User: What surface does the nanobody cover on this target, probable cold shock protein A from Mycobacteriales?

The target sequence is: MAQGTVKWFNAEKGFGFIAPDDGSSDVFVHYSEIQGSGFRTLEENQKVEFEIGEGAKGPQAQNVTAL

The starting nanobody is: EVQLVESGGGLVQPGGSLRLSCAASGRTLSGYDMAWFRQAPGQEREFVAGILVDIGYRLYADSVRGRFTNSRDNSKNTLYLQMNSLRAEDTAVYYCAAISSDVDYYPFNYKSYKYWGQGTLVTVSS

Backbone model:
């Protein structure tokens, strides 16, 4: 599990980027990986916990949970 | 309809530079996210660079980061790709692609994009 801060997220496009706490490169997140009920979105500066996975489109955040 | 035409490809030596242009017509680019993809023989189209119209965020494949610069000139309705420090592995047909900026898509997946140019060939060879 990794932790980071949402750099930005756009609900219309359905994706955004997370800046990992360890300073590594921004990680792509698709809305389908956001855990929880209701509206799947993230806010700028939201702290999150996530797994780094390998999707068909390269590295991405998976199982993203707001902290 | 958006129609896209790429230009600026050619033969260049390793370490050289090229600037690609993608001229749009039919509609202005102001509602579209744009990307460059490339395709080498026998390969699928590979994401190179993108630009998100609403926030101006530029995306780059790791293989080109620091060498290629993506930009947009709305007054000329044109997308540019400045390619520096070119390598043999950059040899490919380069395509400009577009999708409406207000729809759900995967920016690195060529199948997400609706509009495509015909491509411009870049050959990097001694």

Reply: It covers a face of beta strands with exposed aromatic side chains, bordered by loops bearing charged ones. All structures and binding verdicts here are computed, not measured. Numbering runs sequentially along each chain, without an antibody scheme.

Every swap is in the binder, and a step's swaps carry forward only if it beats the running best. At first that is the starting nanobody, which the model cannot place reliably on the target.

User: After S101Q+V103Y+F108E, how does predicted binding compare with the running best?

Reply: It is predicted to be worse. All three swaps lie in CDR3, but neither design has a dependable pose, so contacts cannot explain the drop.

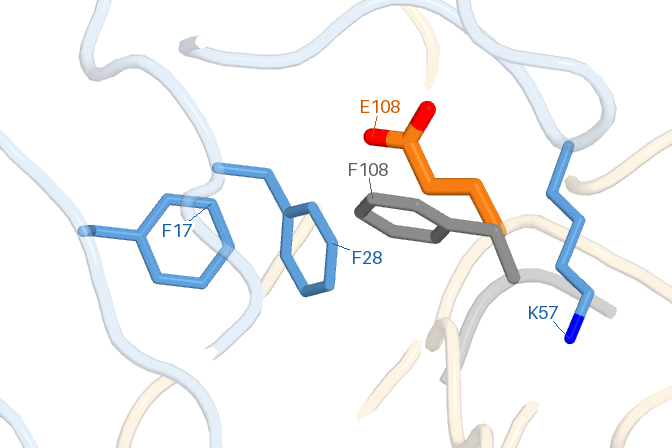
F108E near target F17, F28 and K57, with the old side chain gray, the new one orange and target residues blue. Here and below, any dashes link polar atoms that lie close in one sampled model; some don't hold up in repeat predictions, and the text doesn't count them.

User: If the binder carries R58T+S101G, does modelled binding get stronger?

Reply: No, it is expected to stay about the same, so the starting design remains. T58 in CDR2 finds no lasting partner. G101 hydrogen-bonds to target K13 through its backbone, with no evident benefit.

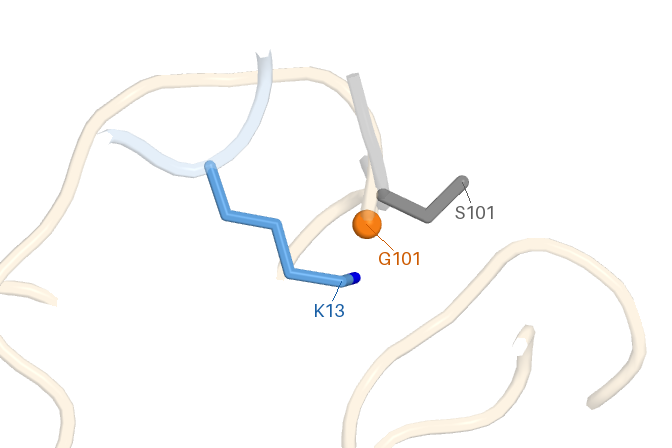
S101G beside target K13.

User: Is L52I+S112E expected to keep, gain or lose binding?

Reply: A large gain is predicted, making this the running best. A defined pose emerges: I52 in CDR2 rests against target W8 and K13, while E112 in CDR3 lies along target K57 and forms a salt bridge. Isoleucine offers a compact nonpolar surface and glutamate a negative charge that serine lacks. Either or both may account for the gain.

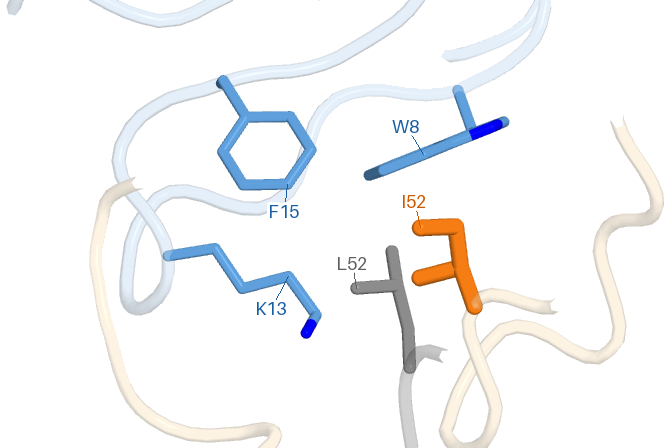
L52I among target W8, K13 and F15.

User: How does Y57F+D104N+P107R compare?

Reply: Predicted binding is far worse, and the pose becomes uncertain. In the running best, binder Y57 touches target K7, W8, F17 and D26 and hydrogen-bonds to D26. Binder D104 hydrogen-bonds to target H30, and P107 nestles against target F15, F17 and F28. The swaps remove a hydroxyl, neutralize an acid and bring a long, charged chain to an aromatic patch; any could hurt.

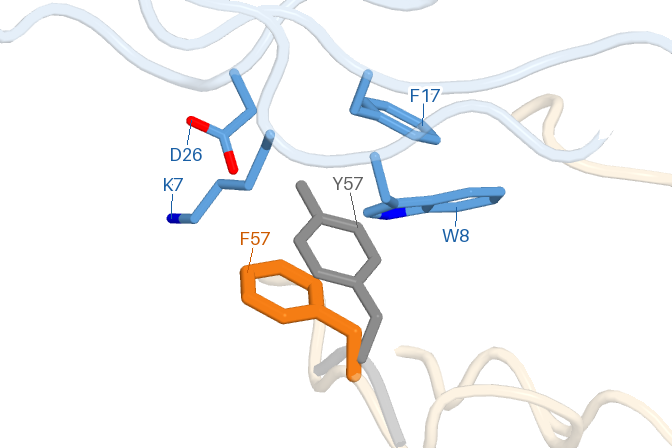
Y57F overlaid on the earlier pose, with target K7, W8, F17 and D26.

User: Would V103R+Y106M strengthen binding?

Reply: No, the model has it weakening sharply, with no reliable placement. Binder V103 only grazes target K13 and F15, whereas Y106 lies against target F28, K57, G58 and P59 and hydrogen-bonds to the P59 backbone. Methionine lacks both ring and hydroxyl, making it the likelier cause, though arginine might also be repelled by target K13.

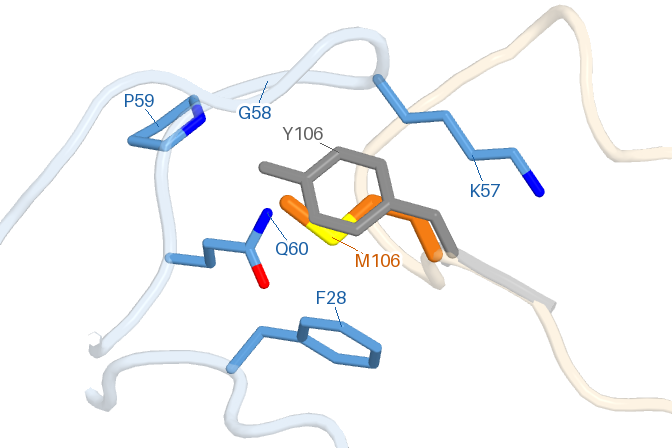
Y106M near target F28, K57, G58 and P59.

User: Does I52V+Y106L+E112L keep, gain or lose binding?

Reply: It is likely to lose a great deal, and no clear pose survives. Valine offers target W8 and K13 less surface. Leucine at 106 cannot reproduce the tyrosine's hydrogen bond, and at 112 it cannot pair with the charge of target K57.

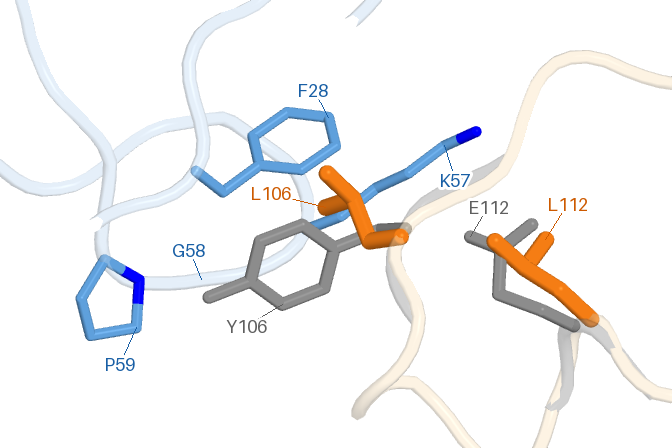
Y106L and E112L overlaid on the earlier pose, with target F28, K57 and P59.

User: Where does I52M+Y105R+F108D stand against the running best?

Reply: Far below it in predicted binding, with the pose unresolved. Binder Y105 and F108 normally lean on target F15 and F17, respectively. Charged replacements probably suit those nonpolar rings poorly, and methionine makes the contact at 52 more flexible.

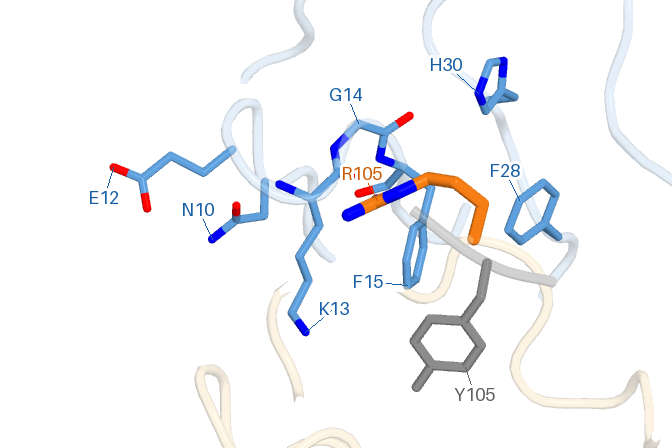
Y105R overlaid on the earlier pose, near target K13, F15 and H30.

User: Does binding strengthen with Y57I+P107F?

Reply: No, it is predicted to weaken greatly, and the model cannot settle the binder. Isoleucine gives up the ring and the hydrogen bond to target D26. Phenylalanine might seem suited to the target's aromatic patch, but it is bulkier than proline and frees the loop's backbone. Hydrophobicity alone seems insufficient.

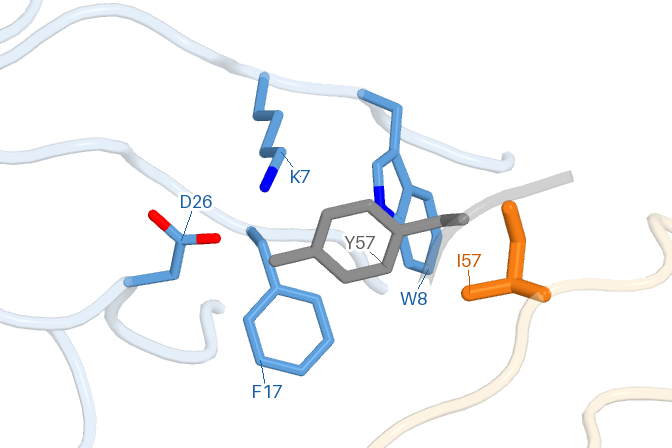
Y57I among target K7, W8, F17 and D26.

User: What is the expectation for S101K+Y105D?

Reply: A heavy loss of predicted binding, with no trustworthy pose. Binder S101 contacts target K13 through its backbone, which lysine could preserve, though it brings a like charge nearby. Aspartate at 105 removes the ring that covers target F15.

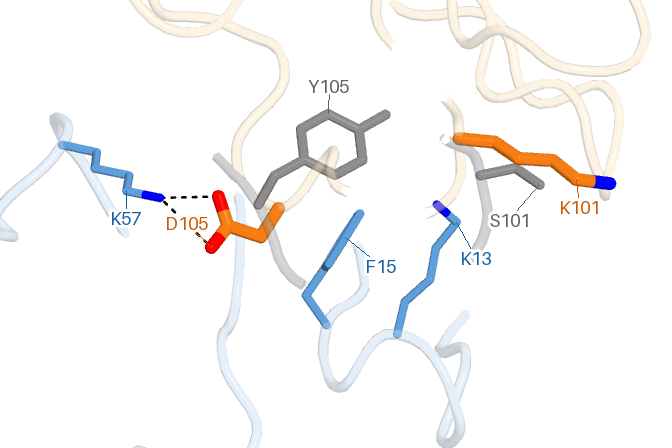
Y105D and S101K with target K13, F15 and K57.

User: How does the binder compare after I55V+V103S?

Reply: It is predicted to bind better and becomes the running best. V55 in CDR2 touches target W8 as isoleucine does, and S103 brushes target K13 and F15 as valine does. Smaller side chains appear acceptable here, but these unchanged contacts do not explain the gain.

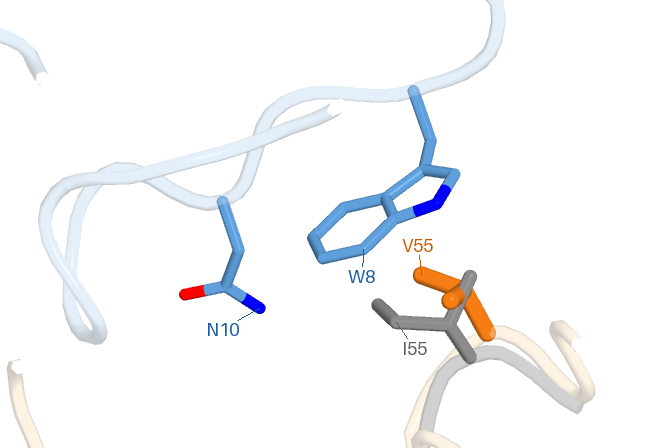
I55V beside target W8 and N10.

User: Would D33S+D54E+Y57F make binding stronger?

Reply: No, it is expected to be much weaker, although a pose remains. Serine at 33 in CDR1 loses the salt bridge to target K13, while E54 forms one. F57 keeps its packing but cannot hydrogen-bond to target D26.

Elsewhere, binder I52, D104 and P107 lose contact with target K13, H30 and F15, respectively. New hydrogen bonds from binder D62, R65 and N109 apparently fail to compensate.

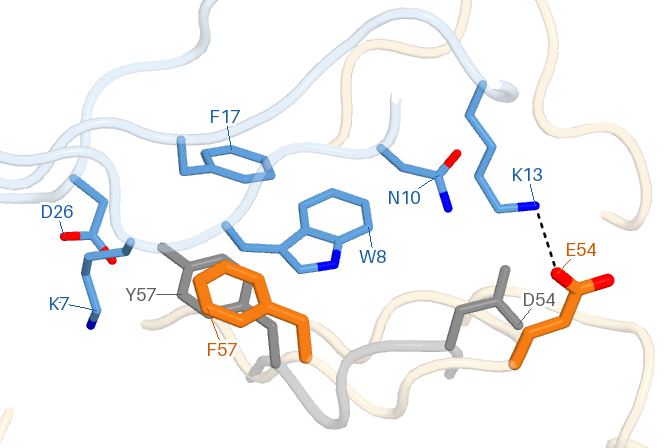
Y57F and D54E with target W8, N10, K13 and D26.

User: Is I52L+P107L likely to keep, gain or lose binding?

Reply: The prediction is a steep loss, leaving the placement in doubt. Leucine at 52 moves the side-chain branch beside target W8 and K13, while leucine at 107 replaces the rigid ring against the target's phenylalanines. Shape probably matters at one or both sites.

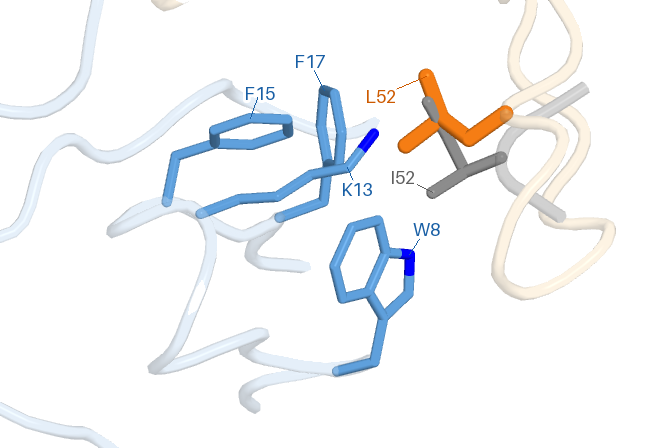
I52L among target W8, K13, F15 and F17.

User: How does V55L+Y57F+F108L measure up?

Reply: Its predicted binding is far worse, with no convincing pose. The swaps enlarge the side chain against target W8, remove the hydroxyl bonded to target D26 and take a ring off target F17. Their individual costs cannot be separated.

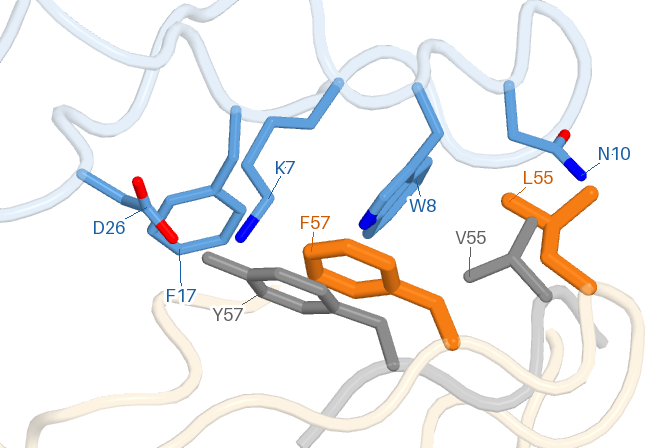
Y57F and V55L with target W8, N10, F17 and D26.

User: With S101W+N109E+K114D, does binding get stronger?

Reply: Yes, it is predicted to, and this becomes the running best. W101 keeps the backbone hydrogen bond to target K13 and adds packing against target E12. E109 loses a faint touch on target K57, and position 114 has no regular partner before or after.

Binder D54 also gains a hydrogen bond to target N10, though binder D102 now sits near the like-charged target E12. The broad tryptophan ring plausibly helps, but so might the added negative charge facing a lysine-bearing surface.

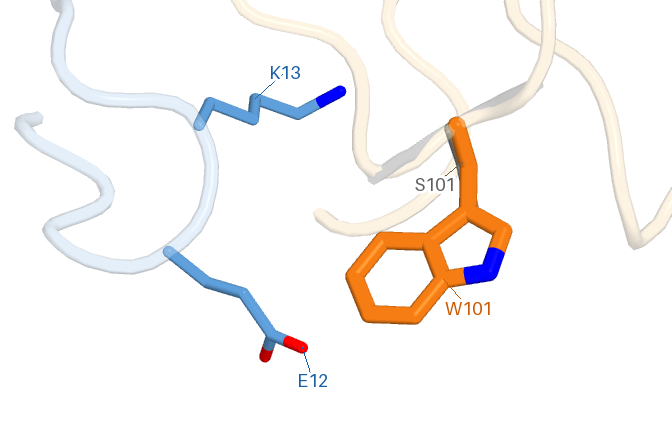
S101W beside target E12 and K13.

User: Does D33A+D104V keep, gain or lose binding?

Reply: It is expected to lose much of it. A33 cannot pair with target K13, and V104 trades the hydrogen bond to target H30 for a backbone one to K13. Binder I52 and D54 lose their K13 contacts too, and D54 its bond to target N10. Framework residues D62 and R65 gain contacts around target G23 and S25, suggesting a shifted binder.

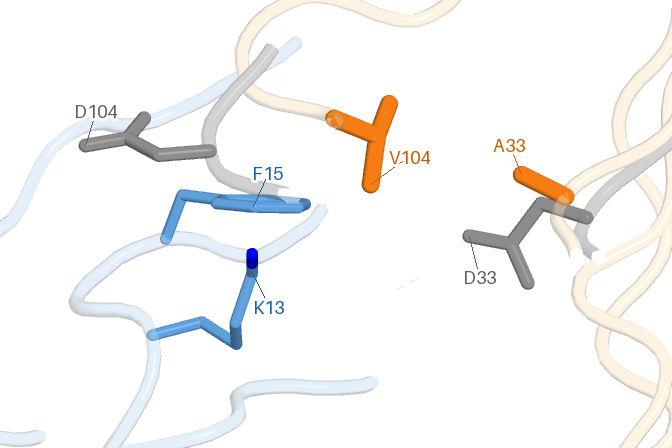
D104V and D33A near target K13 and F15, with the old binder overlaid on the new pose.

User: How does Y57R+D104K+Y106K compare with the running best?

Reply: Modelled binding is far worse, and no stable placement emerges. Both tyrosines lose their rings, and the partner of target H30 reverses its charge. Positive side chains near target K7 and K57 may add repulsion.

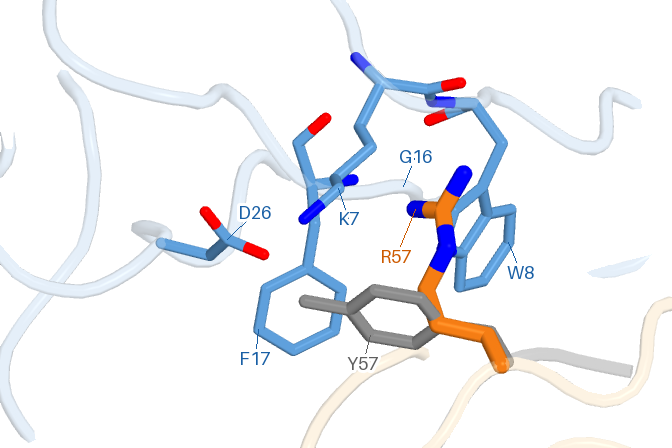
Y57R overlaid on the earlier pose, with target K7, W8, F17 and D26.

User: Would I52T+Y57T+L59G strengthen binding?

Reply: No, a large weakening is predicted, without a credible pose. All three swaps shrink CDR2 side chains that cover target W8 or F17; L59 sits against the latter. Threonine retains a hydroxyl at 57 but is probably too short to stand in for tyrosine.

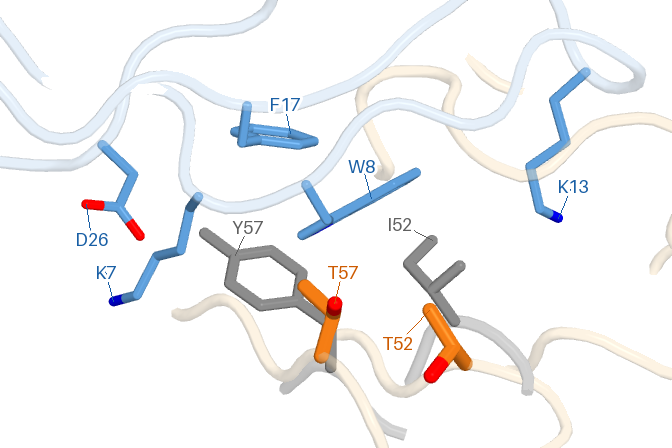
Y57T and I52T overlaid on the earlier pose, with target W8, K13, F17 and D26.

User: Is D33N+Y105F expected to keep, gain or lose binding?

Reply: A large loss is expected. F105 still meets target F15, but neutral N33 loses the salt bridge to target K13. Binder I52 also leaves K13, and W101 moves its packing from target E12 to K13. The missing charge is the likelier cause, since serine and alanine at 33 accompany similar losses, though the tyrosine hydroxyl may matter too.

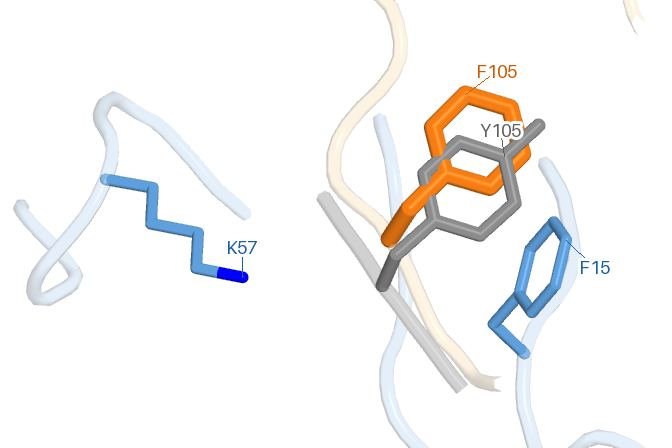
Y105F with target F15 and K57.

User: How does the binder fare with Y57F+S100R+E112D?

Reply: It is predicted to bind far worse. F57 packs much as tyrosine does but lacks the hydrogen bond to target D26, and position 100 still makes no sustained contact. The shorter D112 retains the salt bridge to target K57 but loses the packing, which binder E109 picks up. Binder Y106 also stops packing against target P59. Even conservative swaps may disturb this fit.

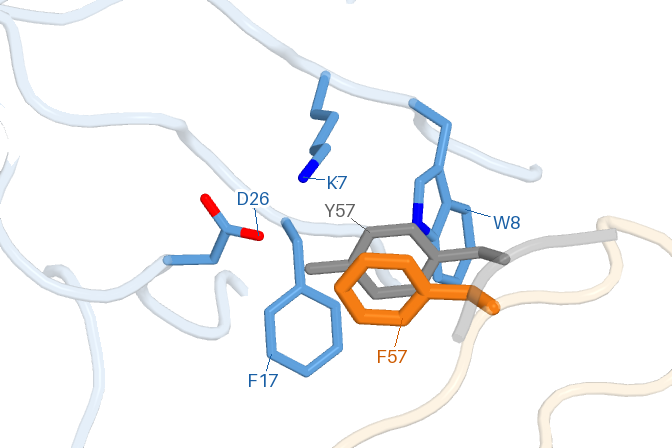
Y57F among target K7, W8, F17 and D26.

User: Which design is best overall?

Reply: The one carrying L52I+I55V+S101W+V103S+N109E+S112E+K114D. It is predicted to bind far better than the start, with a confidently modelled interface.

Its sequence is: EVQLVESGGGLVQPGGSLRLSCAASGRTLSGYDMAWFRQAPGQEREFVAGIIVDVGYRLYADSVRGRFTNSRDNSKNTLYLQMNSLRAEDTAVYYCAAISWDSDYYPFEYKEYDYWGQGTLVTVSS

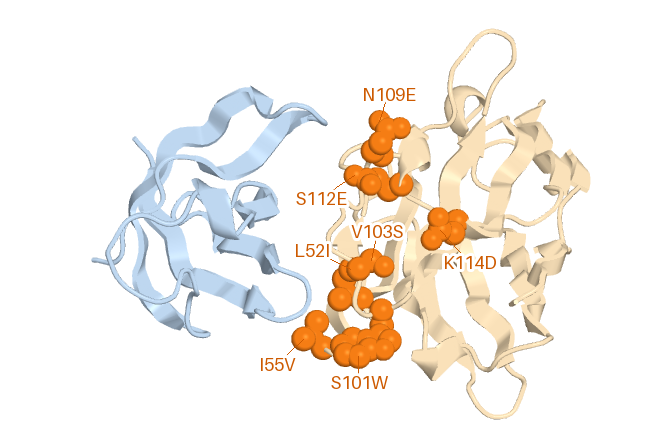
The whole final complex, with the target pale blue, the binder pale orange and side chains differing from the start as orange spheres.

User: What does this target want from a binder?

Reply: The predictions favor close-fitting nonpolar cover for its aromatic face. In CDR2, that means isoleucine at 52 and valine at 55 against target W8, with leucine at 59 against target F17. In CDR3, it means tyrosine at 105, proline at 107 and phenylalanine at 108 over the target's phenylalanines. Tyrosines at 57 and 106 combine packing with hydrogen bonds to target D26 and the P59 backbone.

Around that core, they favor acids: binder D33 and D54 for target K13, D104 for target H30, and E112 for target K57. Position 101 accommodates tryptophan against target E12, and 103 needs only a small side chain.

They disfavor removing those acids, putting charges on the aromatic face, reshaping 52 or 107, and replacing the tyrosine at 57, even with phenylalanine. Because every step combines swaps, each single-position preference remains an inference.